The starting design is a nanobody (VHH) of 125 residues, modelled against the HTH iclR-type domain-containing protein from Psychrobacter. The target sequence may represent just one domain of that protein.

Target sequence: MMNGPIEKIFRIMRLINSSNQPLNPREIADKTDMNIRTVQRLALHLTEEGLIDFGNRSNGYEFMKKGLKV

Starting design: QVQLQESGGGLVQAGGSLRLSCAASGRTDVIRITGWFRQAPGKEREFVAAIIWSSGSTKYVDSVKGRFTISRDNSKNTVYLEMNSLKPEDTAVYYCGAALYNSSRLSDEEEYAYWGQGTQVTVSS

Structure prediction before any mutation:
Amino acid sequence: MMNGPIEKIFRIMRLINSSNQPLNPREIADKTDMNIRTVQRLALHLTEEGLIDFGNRSNGYEFMKKGLKV
Amino acid sequence: QVQLQESGGGLVQAGGSLRLSCAASGRTDVIRITGWFRQAPGKEREFVAAIIWSSGSTKYVDSVKGRFTISRDNSKNTVYLEMNSLKPEDTAVYYCGAALYNSSRLSDEEEYAYWGQGTQVTVSS
Repeated sequence: MMNGPIEKIFRIMRLINSSNQPLNPREIADKTDMNIRTVQRLALHLTEEGLIDFGNRSNGYEFMKKGLKV
Repeated sequence: QVQLQESGGGLVQAGGSLRLSCAASGRTDVIRITGWFRQAPGKEREFVAAIIWSSGSTKYVDSVKGRFTISRDNSKNTVYLEMNSLKPEDTAVYYCGAALYNSSRLSDEEEYAYWGQGTQVTVSS
């Protein structure tokens, strides 16, 4: 099964790092075909580890690759 | 990390009132929606009420409209559920949940990433 915790982290990281726009949790879940609860928890953890950025945007909190200027 | 803790449950006679609290700690800056759900013995967890932190907009299940009020105290990172005119049918464990984005699916429990451990509300006839 390719849906272990490490594979889920890589799917999120691959998506975010390839995106030139911030993504909200619903967008990430849809594009990675992951449970929205899991996406929120993993994305916040990645932010706390300094691996992705997190911004309070006009549309709410969104996740983005490090250093993305918006 | 987000932690949620419910309090304020207890035993009350029908027609009585209780106020539940959902206190958030940790990364409270990332919370966008708080929702209250309840689960009676042998039943699935059901939506009760939710509030969007930024706008104060609220949603209620029909069975509690006019009796329950959800509100938020910005200074304490705490969301309240004021329950009035309580009925035996309101007996359940009440849980609060937090979502990290402005979901349009407020009544859908899968939208909530973090949960408290619950507080018991018992309404006797």

All structures and binding effects described here are computed, and would take experiments to confirm. Residues are numbered sequentially along each chain, without an antibody numbering scheme.

The nanobody sits mainly on its CDR1 and CDR3 loops. In CDR1, Val30 rests against the target's Leu44 and Phe54, the backbone of Asp29 hydrogen-bonds to the target's Tyr61, and Arg32 reaches the target's Asn56 and Tyr61. CDR3 runs along a target helix, making backbone hydrogen bonds to its Arg37, Gln40 and Arg41. The target's Arg26 forms a salt bridge with the binder's Glu111, but also lies near the like-charged Arg105. From the framework, the backbone of Gln1 bonds to the target's Glu48.

Each trial mutates the working design, meaning the best one so far, and is judged against it.

## Trial 1: R27H and A99D

The binder's Arg27, in CDR1, grazes the target's Leu44, Glu48 and Phe54, while Ala99, in CDR3, lightly meets the target's Gln40. Our calculations indicate that R27H with A99D strongly disfavors complex formation, and both are dropped. The variant has no reliable modelled placement. Losing a positive charge near Glu48 could be responsible, as could crowding a carboxylate against Gln40.

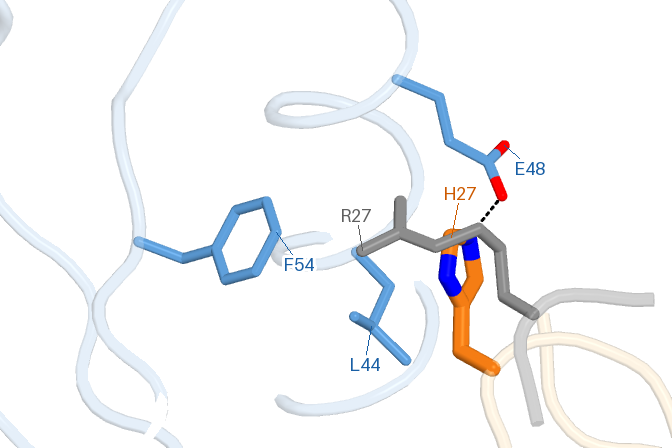
Close-up of R27H near the target's Leu44, Glu48 and Phe54, with the old side chain gray, the new one orange and target residues blue. Dashes in these pictures mark polar contacts in a single prediction; the discussion ignores those that don't recur across predictions.

## Trial 2: R32F

Arg32, in CDR1, hydrogen-bonds to the target's Asn56 and leans on its Tyr61. Put simply, R32F is predicted to make the binder stick more tightly, and it enters the working design.

Phe32 lies against the target's Ser58, Asn59 and Gly60. CDR3 gains too: Leu100 pairs backbone to backbone with the target's Tyr61, and Asn102 bonds to its Asn59, although Val30 loses contact with Phe54. A flat ring probably covers this target loop better than a flexible, charged chain, and may help CDR3 settle alongside.

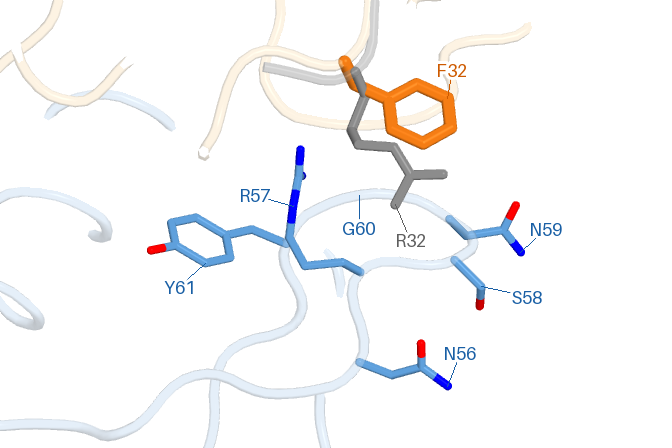
R32F beside the target stretch from Asn56 to Tyr61.

## Trial 3: V30M, N102D and D108N

Val30, in CDR1, now touches the target's Leu44 and Tyr61. In CDR3, Asn102 holds the target's Asn59 through backbone pairing and a further hydrogen bond, while Asp108 has no lasting target contact. In predicted binding, the triple mutant is superior to the working design and replaces it.

Met30 reaches the target's Phe54 and Phe63 as well as Leu44 and Tyr61. Asp102 keeps the backbone pairing but loses the other bond, and Asn108 stays out of contact. The binder's Arg27 trades a salt bridge with Glu48 for contact with Leu44. Fuller coverage of a hydrophobic patch by the longer methionine is the likeliest explanation, though no mutation is tested alone.

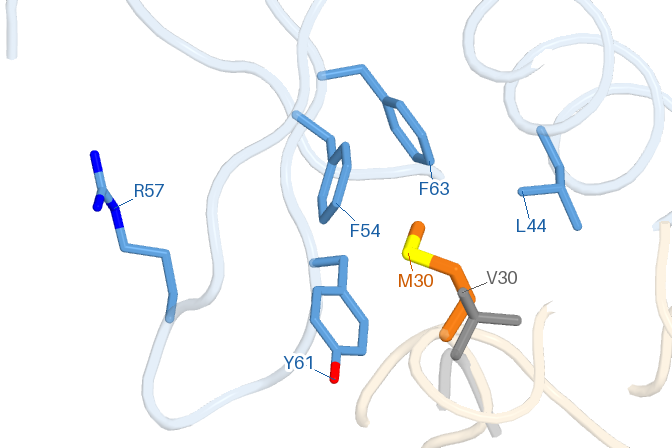
V30M among the target's Leu44, Phe54, Arg57, Tyr61 and Phe63.

## Trial 4: A99G and E111D

In CDR3, Ala99 skims the target's Gln40, and Glu111 makes a backbone hydrogen bond to Gln40 and a salt bridge with the target's Arg26. In the models, A99G with E111D appears to boost binding, so both are carried forward.

Gly99 still only skims Gln40, and Asp111 keeps the backbone bond without the salt bridge. The binder's Tyr101 leaves the target's Arg26 and Ile36 and hydrogen-bonds to its Asn24. Leu100 gives up Leu44 and again shows backbone pairing with Tyr61. The smaller residues may let CDR3 reseat itself, but their contributions cannot be separated.

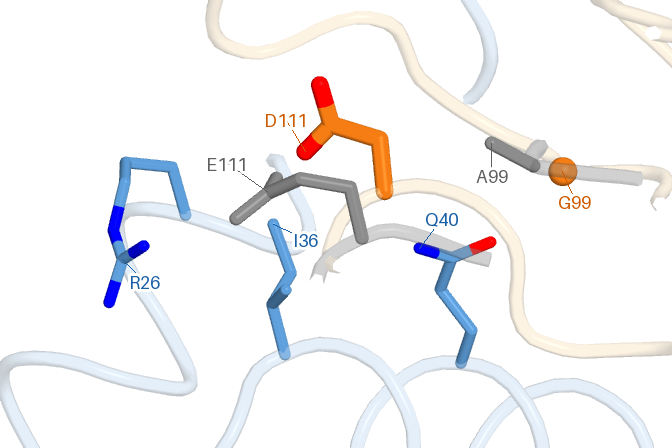
E111D and A99G with the target's Arg26, Ile36 and Gln40.

## Trial 5: S103A

Ser103, in CDR3, has only glancing contact with the target's Arg26 and Ile36. The expectation from modelling is that S103A leaves binding about unchanged, and the working design keeps serine. Alanine makes the same faint contacts, suggesting that the hydroxyl contributes little.

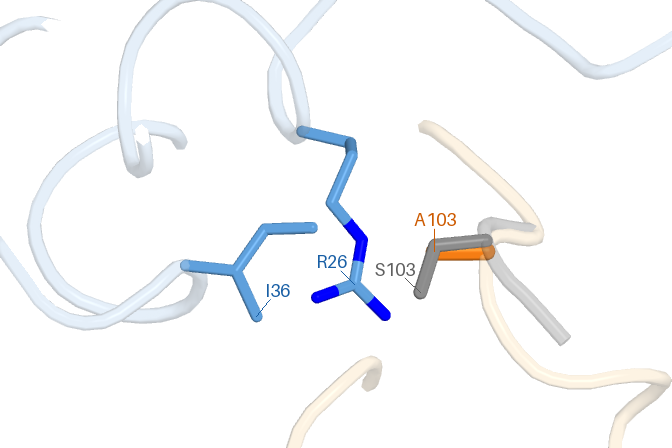
S103A near the target's Arg26 and Ile36.

## Trial 6: D29K

Asp29, in CDR1, hydrogen-bonds to the target's Tyr61 through its backbone. The calculations indicate that D29K disfavors complex formation, so it is not kept. Lys29 preserves that bond, but the binder's Gln1 loses its backbone bond to the target's Glu48. Reversing the charge may disturb CDR1 and the nearby N-terminus, or may suit this arginine-rich target surface poorly.

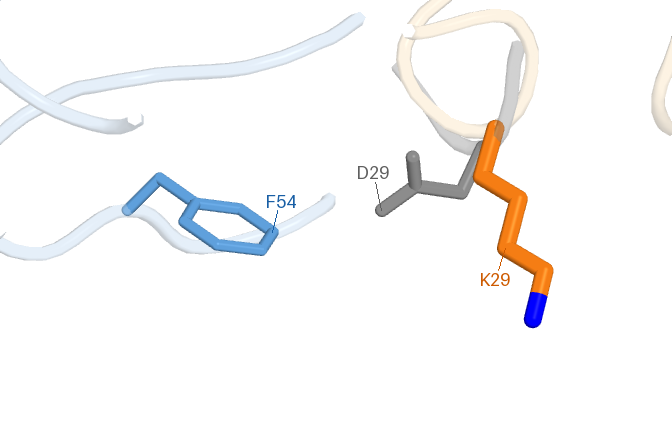
D29K shown with the target's Phe54.

## Trial 7: Y101P

Tyr101, in CDR3, hydrogen-bonds to the target's Asn24 and nestles against Asn24, Pro25, Asn59 and Gly60. Y101P is predicted to make the binder stick far less tightly, and tyrosine stays. No trustworthy complex emerges. Proline removes the ring and hydroxyl, and probably also constrains the backbone between two residues that pair with the target's main chain.

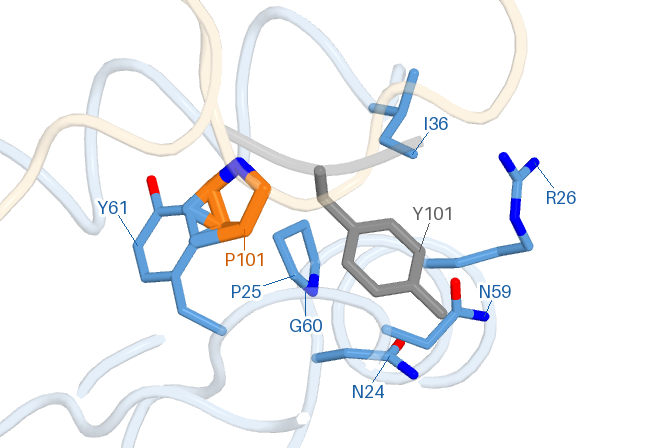
Y101P with the target's Asn24, Pro25, Arg26, Ile36, Asn59, Gly60 and Tyr61.

## Trial 8: S103Q and A113M

In CDR3, Ser103 brushes the target's Arg26 and Ile36. Ala113 sits against the target's Arg37 and Gln40, with its backbone bonded to Arg41. In computed binding, S103Q with A113M is far inferior to the working design and is set aside. The variant cannot be placed with confidence. Methionine may be too large to fit where alanine meets the helix, although the glutamine could also contribute.

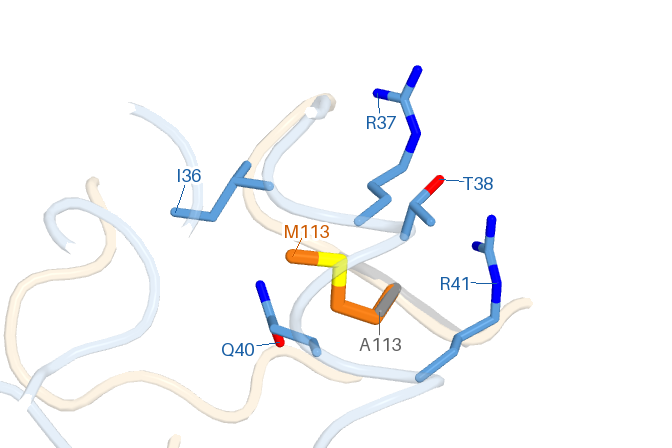
A113M laid onto the earlier design's pose, beside the target's Ile36, Arg37, Thr38, Gln40 and Arg41.

## Trial 9: D111L

Asp111, in CDR3, contributes a backbone hydrogen bond to the target's Gln40. In the models, D111L appears to compromise binding severely, and it is rejected.

Leu111 keeps that bond, and the binder's Gln1 even gains one to the target's Glu48, so the contacts do not explain the loss. Both glutamate and aspartate have served here, which suggests that negative charge near the target's Arg26 helps even without a direct salt bridge.

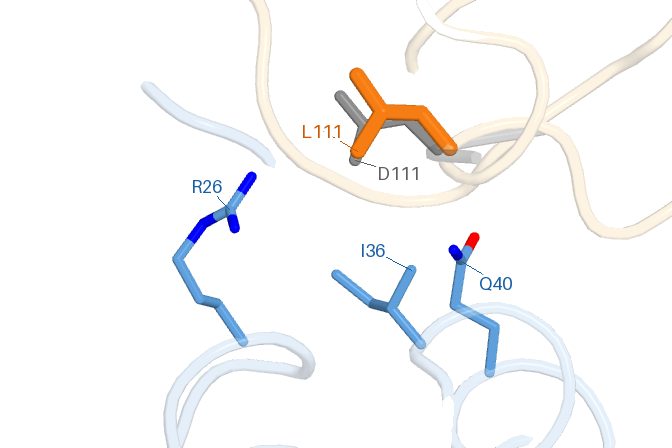
D111L near the target's Arg26, Ile36 and Gln40.

## Trial 10: G99N and L100F

In CDR3, Gly99 just reaches the target's Gln40. Leu100 rests on Gln40, and its backbone bonds to both Gln40 and the target's Tyr61. The prediction is that G99N with L100F greatly weakens binding, so neither is retained. Modelling finds no dependable binding arrangement. Both mutations add bulk where the loop lies close to the target, and either could disrupt the backbone bonds.

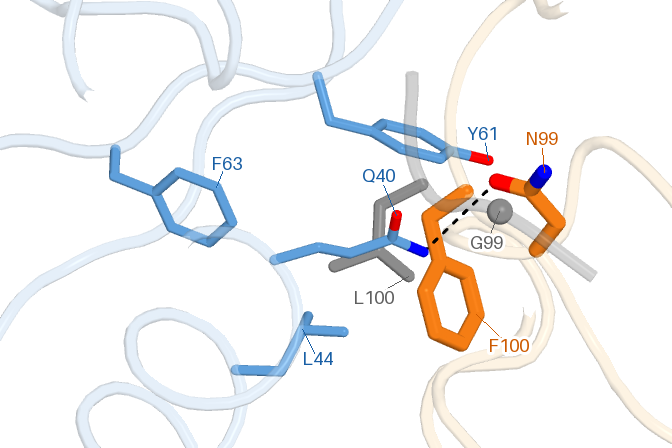
L100F and G99N with the target's Gln40, Leu44, Tyr61 and Phe63.

## Trial 11: R27H, E110K and Y112W

Arg27, in CDR1, now lies against the target's Leu44 and Glu48. In CDR3, Glu110 grazes the target's Ile36 and Arg37, and Tyr112 grazes Arg37. Our calculations indicate that these mutations together strongly disfavor complex formation, and the working design stands.

The variant's position on the target is uncertain. Lys110 could repel Arg37, histidine may replace arginine poorly, and tryptophan may not fit. R27H also featured in the loss in trial 1, but neither trial isolates it.

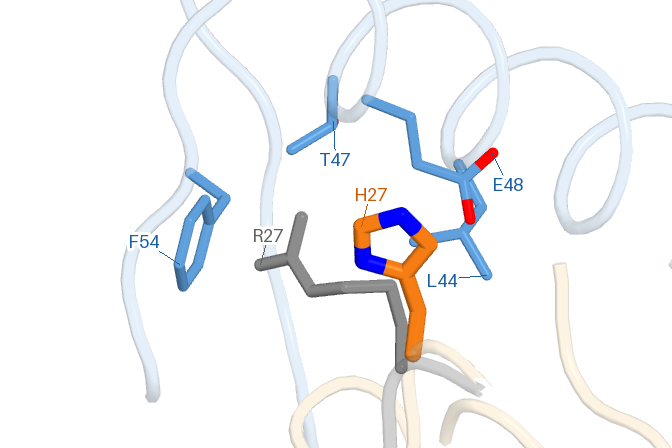
R27H laid onto the earlier design's pose, near the target's Leu44, Thr47, Glu48 and Phe54.

## Trial 12: G99L, L100F and A113P

These CDR3 positions all face the target's Gln40, with Gly99 only skimming it. Leu100 bonds through its backbone to Gln40 and Tyr61, while Ala113 also meets Arg37 and bonds to Arg41. This combination is expected to make the binder stick much less tightly, and it is discarded.

Leu99 and Pro113 show the same contacts as their predecessors. Phe100 reaches the target's Leu44 but lacks the backbone pairing with Tyr61. The binder's Tyr101 shifts toward Ile36 and Gln40, losing its bond to Asn24, while Met30 loses Tyr61 and Phe32 loses Ser58. Added bulk may pull the binder off the target's loop and strand, though no single mutation can be blamed.

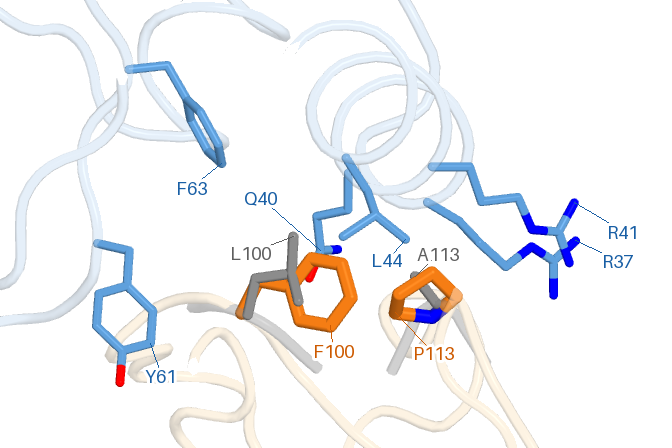
L100F and A113P with the target's Arg37, Gln40, Arg41, Leu44, Tyr61 and Phe63.

## Trial 13: A113D

Ala113, in CDR3, tucks against the target's Arg37 and Gln40 and bonds through its backbone to Arg41. For predicted binding, A113D is far inferior to the working design, which keeps alanine. The model offers no credible placement. Although nearby arginines might seem to invite an acid, the space is probably too tight for a larger group that must also shed its water.

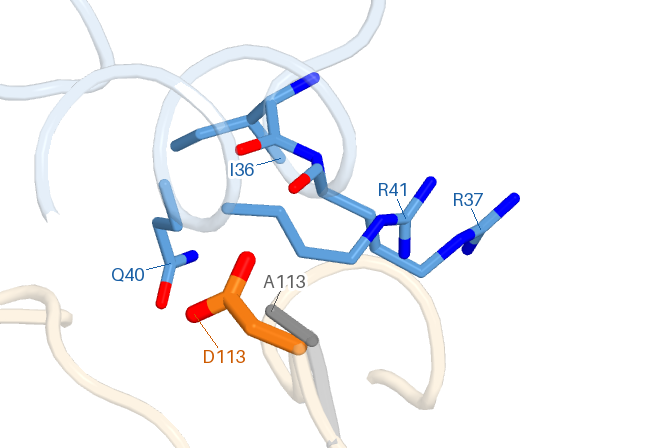
A113D laid onto the earlier design's pose, beside the target's Ile36, Arg37, Gln40 and Arg41.

## Trial 14: A113H and Y114M

At the end of CDR3, Ala113 contacts the target's Arg37, Gln40 and Arg41, and Tyr114 lies across Arg41 and Leu44. Computationally, A113H with Y114M appears to compromise binding badly, and both are left behind. No bound geometry is well supported. Histidine fits the pattern of larger residues faring poorly at position 113, but losing the aromatic ring against Arg41 may matter too.

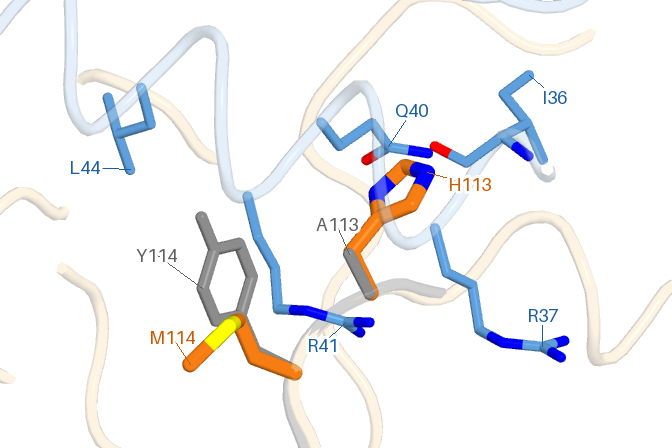
A113H and Y114M laid onto the earlier design's pose, with the target's Ile36, Arg37, Gln40, Arg41 and Leu44.

## Trial 15: Y112N

Tyr112, in CDR3, makes only marginal contact with the target's Arg37. The prediction is that Y112N sharply weakens binding, so tyrosine remains. The complex can no longer be modelled with confidence, which so light a contact does not explain. The ring may support the shape of CDR3, on which the neighboring backbone bonds depend.

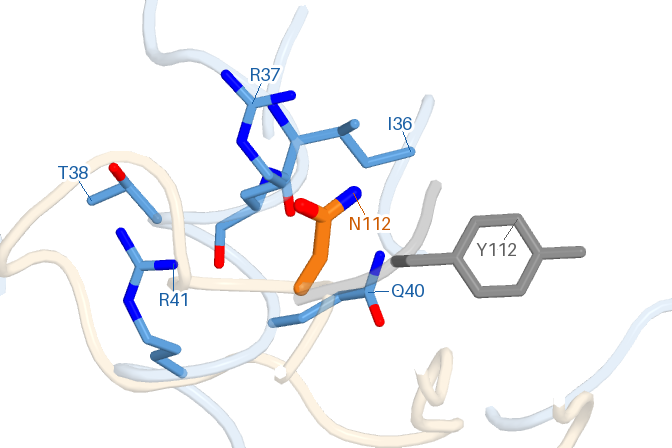
Y112N laid onto the earlier design's pose, near the target's Ile36, Arg37, Thr38, Gln40 and Arg41.

## Trial 16: L100D and Y101T

In CDR3, Leu100 links the target's Gln40 and Tyr61, while Tyr101 bonds to the target's Asn24 and covers Pro25, Asn59 and Gly60. The calculations indicate that L100D with Y101T heavily disfavors complex formation, and neither is adopted. The variant finds no convincing seat on the target. Small polar side chains presumably leave much of this surface uncovered, and Asp100 may carry a charge into a sheltered spot.

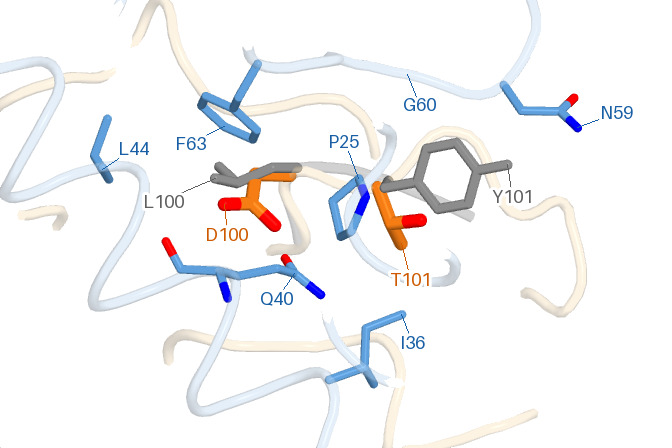
Y101T and L100D with the target's Pro25, Ile36, Gln40, Leu44, Asn59, Gly60 and Phe63.

## Trial 17: F32S

Phe32, in CDR1, spans the target's Ser58, Asn59, Gly60 and Tyr61. Put simply, F32S is predicted to make the binder stick far less tightly, and phenylalanine stays.

Ser32 touches only Tyr61. The binder's Tyr101 loses the target's Asn59 and Gly60 and its bond to Asn24, moving back toward Arg26 and Ile36. Since phenylalanine outperforms both arginine and serine, its ring probably both covers the target loop and helps position Tyr101.

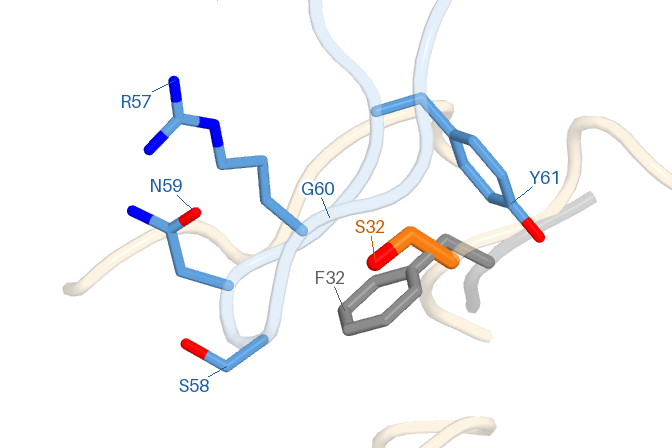
F32S beside the target stretch from Arg57 to Tyr61.

## Trial 18: I31L

Ile31, in CDR1, is only just in contact with the target's Tyr61. In modelled binding, I31L is inferior to the working design and is not kept. Leucine makes the same slight contact, while the binder's Arg27 comes away from the target's Glu48. The effect is probably indirect, with isoleucine's branching helping to shape CDR1.

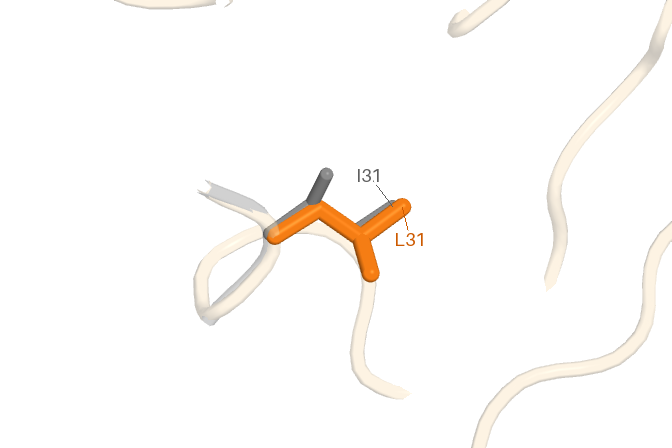
Close-up of I31L, with no target residue near enough to be drawn.

## The resulting design

The best design overall comes from trial 4 and carries V30M, R32F, A99G, N102D, D108N and E111D. It is predicted to bind far better than the starting design, and its interface is modelled with confidence.

Final design: QVQLQESGGGLVQAGGSLRLSCAASGRTDMIFITGWFRQAPGKEREFVAAIIWSSGSTKYVDSVKGRFTISRDNSKNTVYLEMNSLKPEDTAVYYCGAGLYDSSRLSNEEDYAYWGQGTQVTVSS

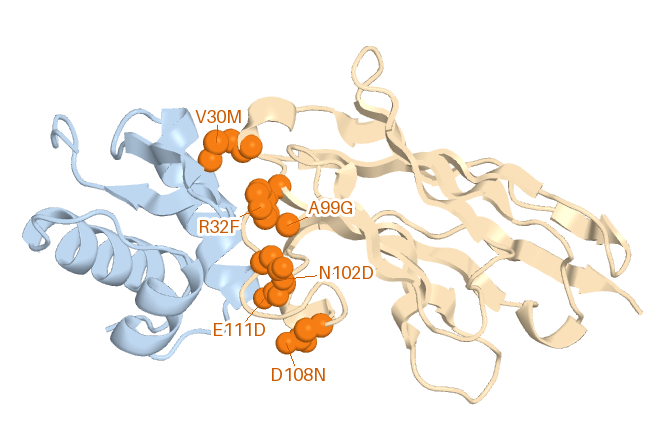
The whole final complex, with the target pale blue, the binder pale orange and side chains that differ from the start as orange spheres.

## What this target wants

In CDR1, the predictions favor an aromatic ring at binder position 32, over the target's Ser58 to Tyr61. They also support a long hydrophobic side chain at 30, against the target's Leu44, Phe54, Tyr61 and Phe63, although methionine arrives with other mutations. Asp29 is preferred to lysine and Ile31 to leucine, and Arg27 is best retained pending a test of its own.

In CDR3, the modelled interface relies heavily on backbone hydrogen bonds, from binder positions 100, 102, 111 and 113 to the target's Gln40, Arg41, Asn59 and Tyr61. The favored side chains are small at 99 and 113, leucine at 100, acidic at 111, and tyrosine at 101, 112 and 114. The evidence for 99, 100 and 114 comes only from combined mutations. Position 103 accepts serine or alanine about equally.

The predictions argue against added bulk or charge at 99, 100 and 113, proline at 101, leucine at 111, and stripping the ring from 32 or 112. They also favor caution with residues that hardly meet the target, since Ile31 and Tyr112 seem to matter through the shape of their loops.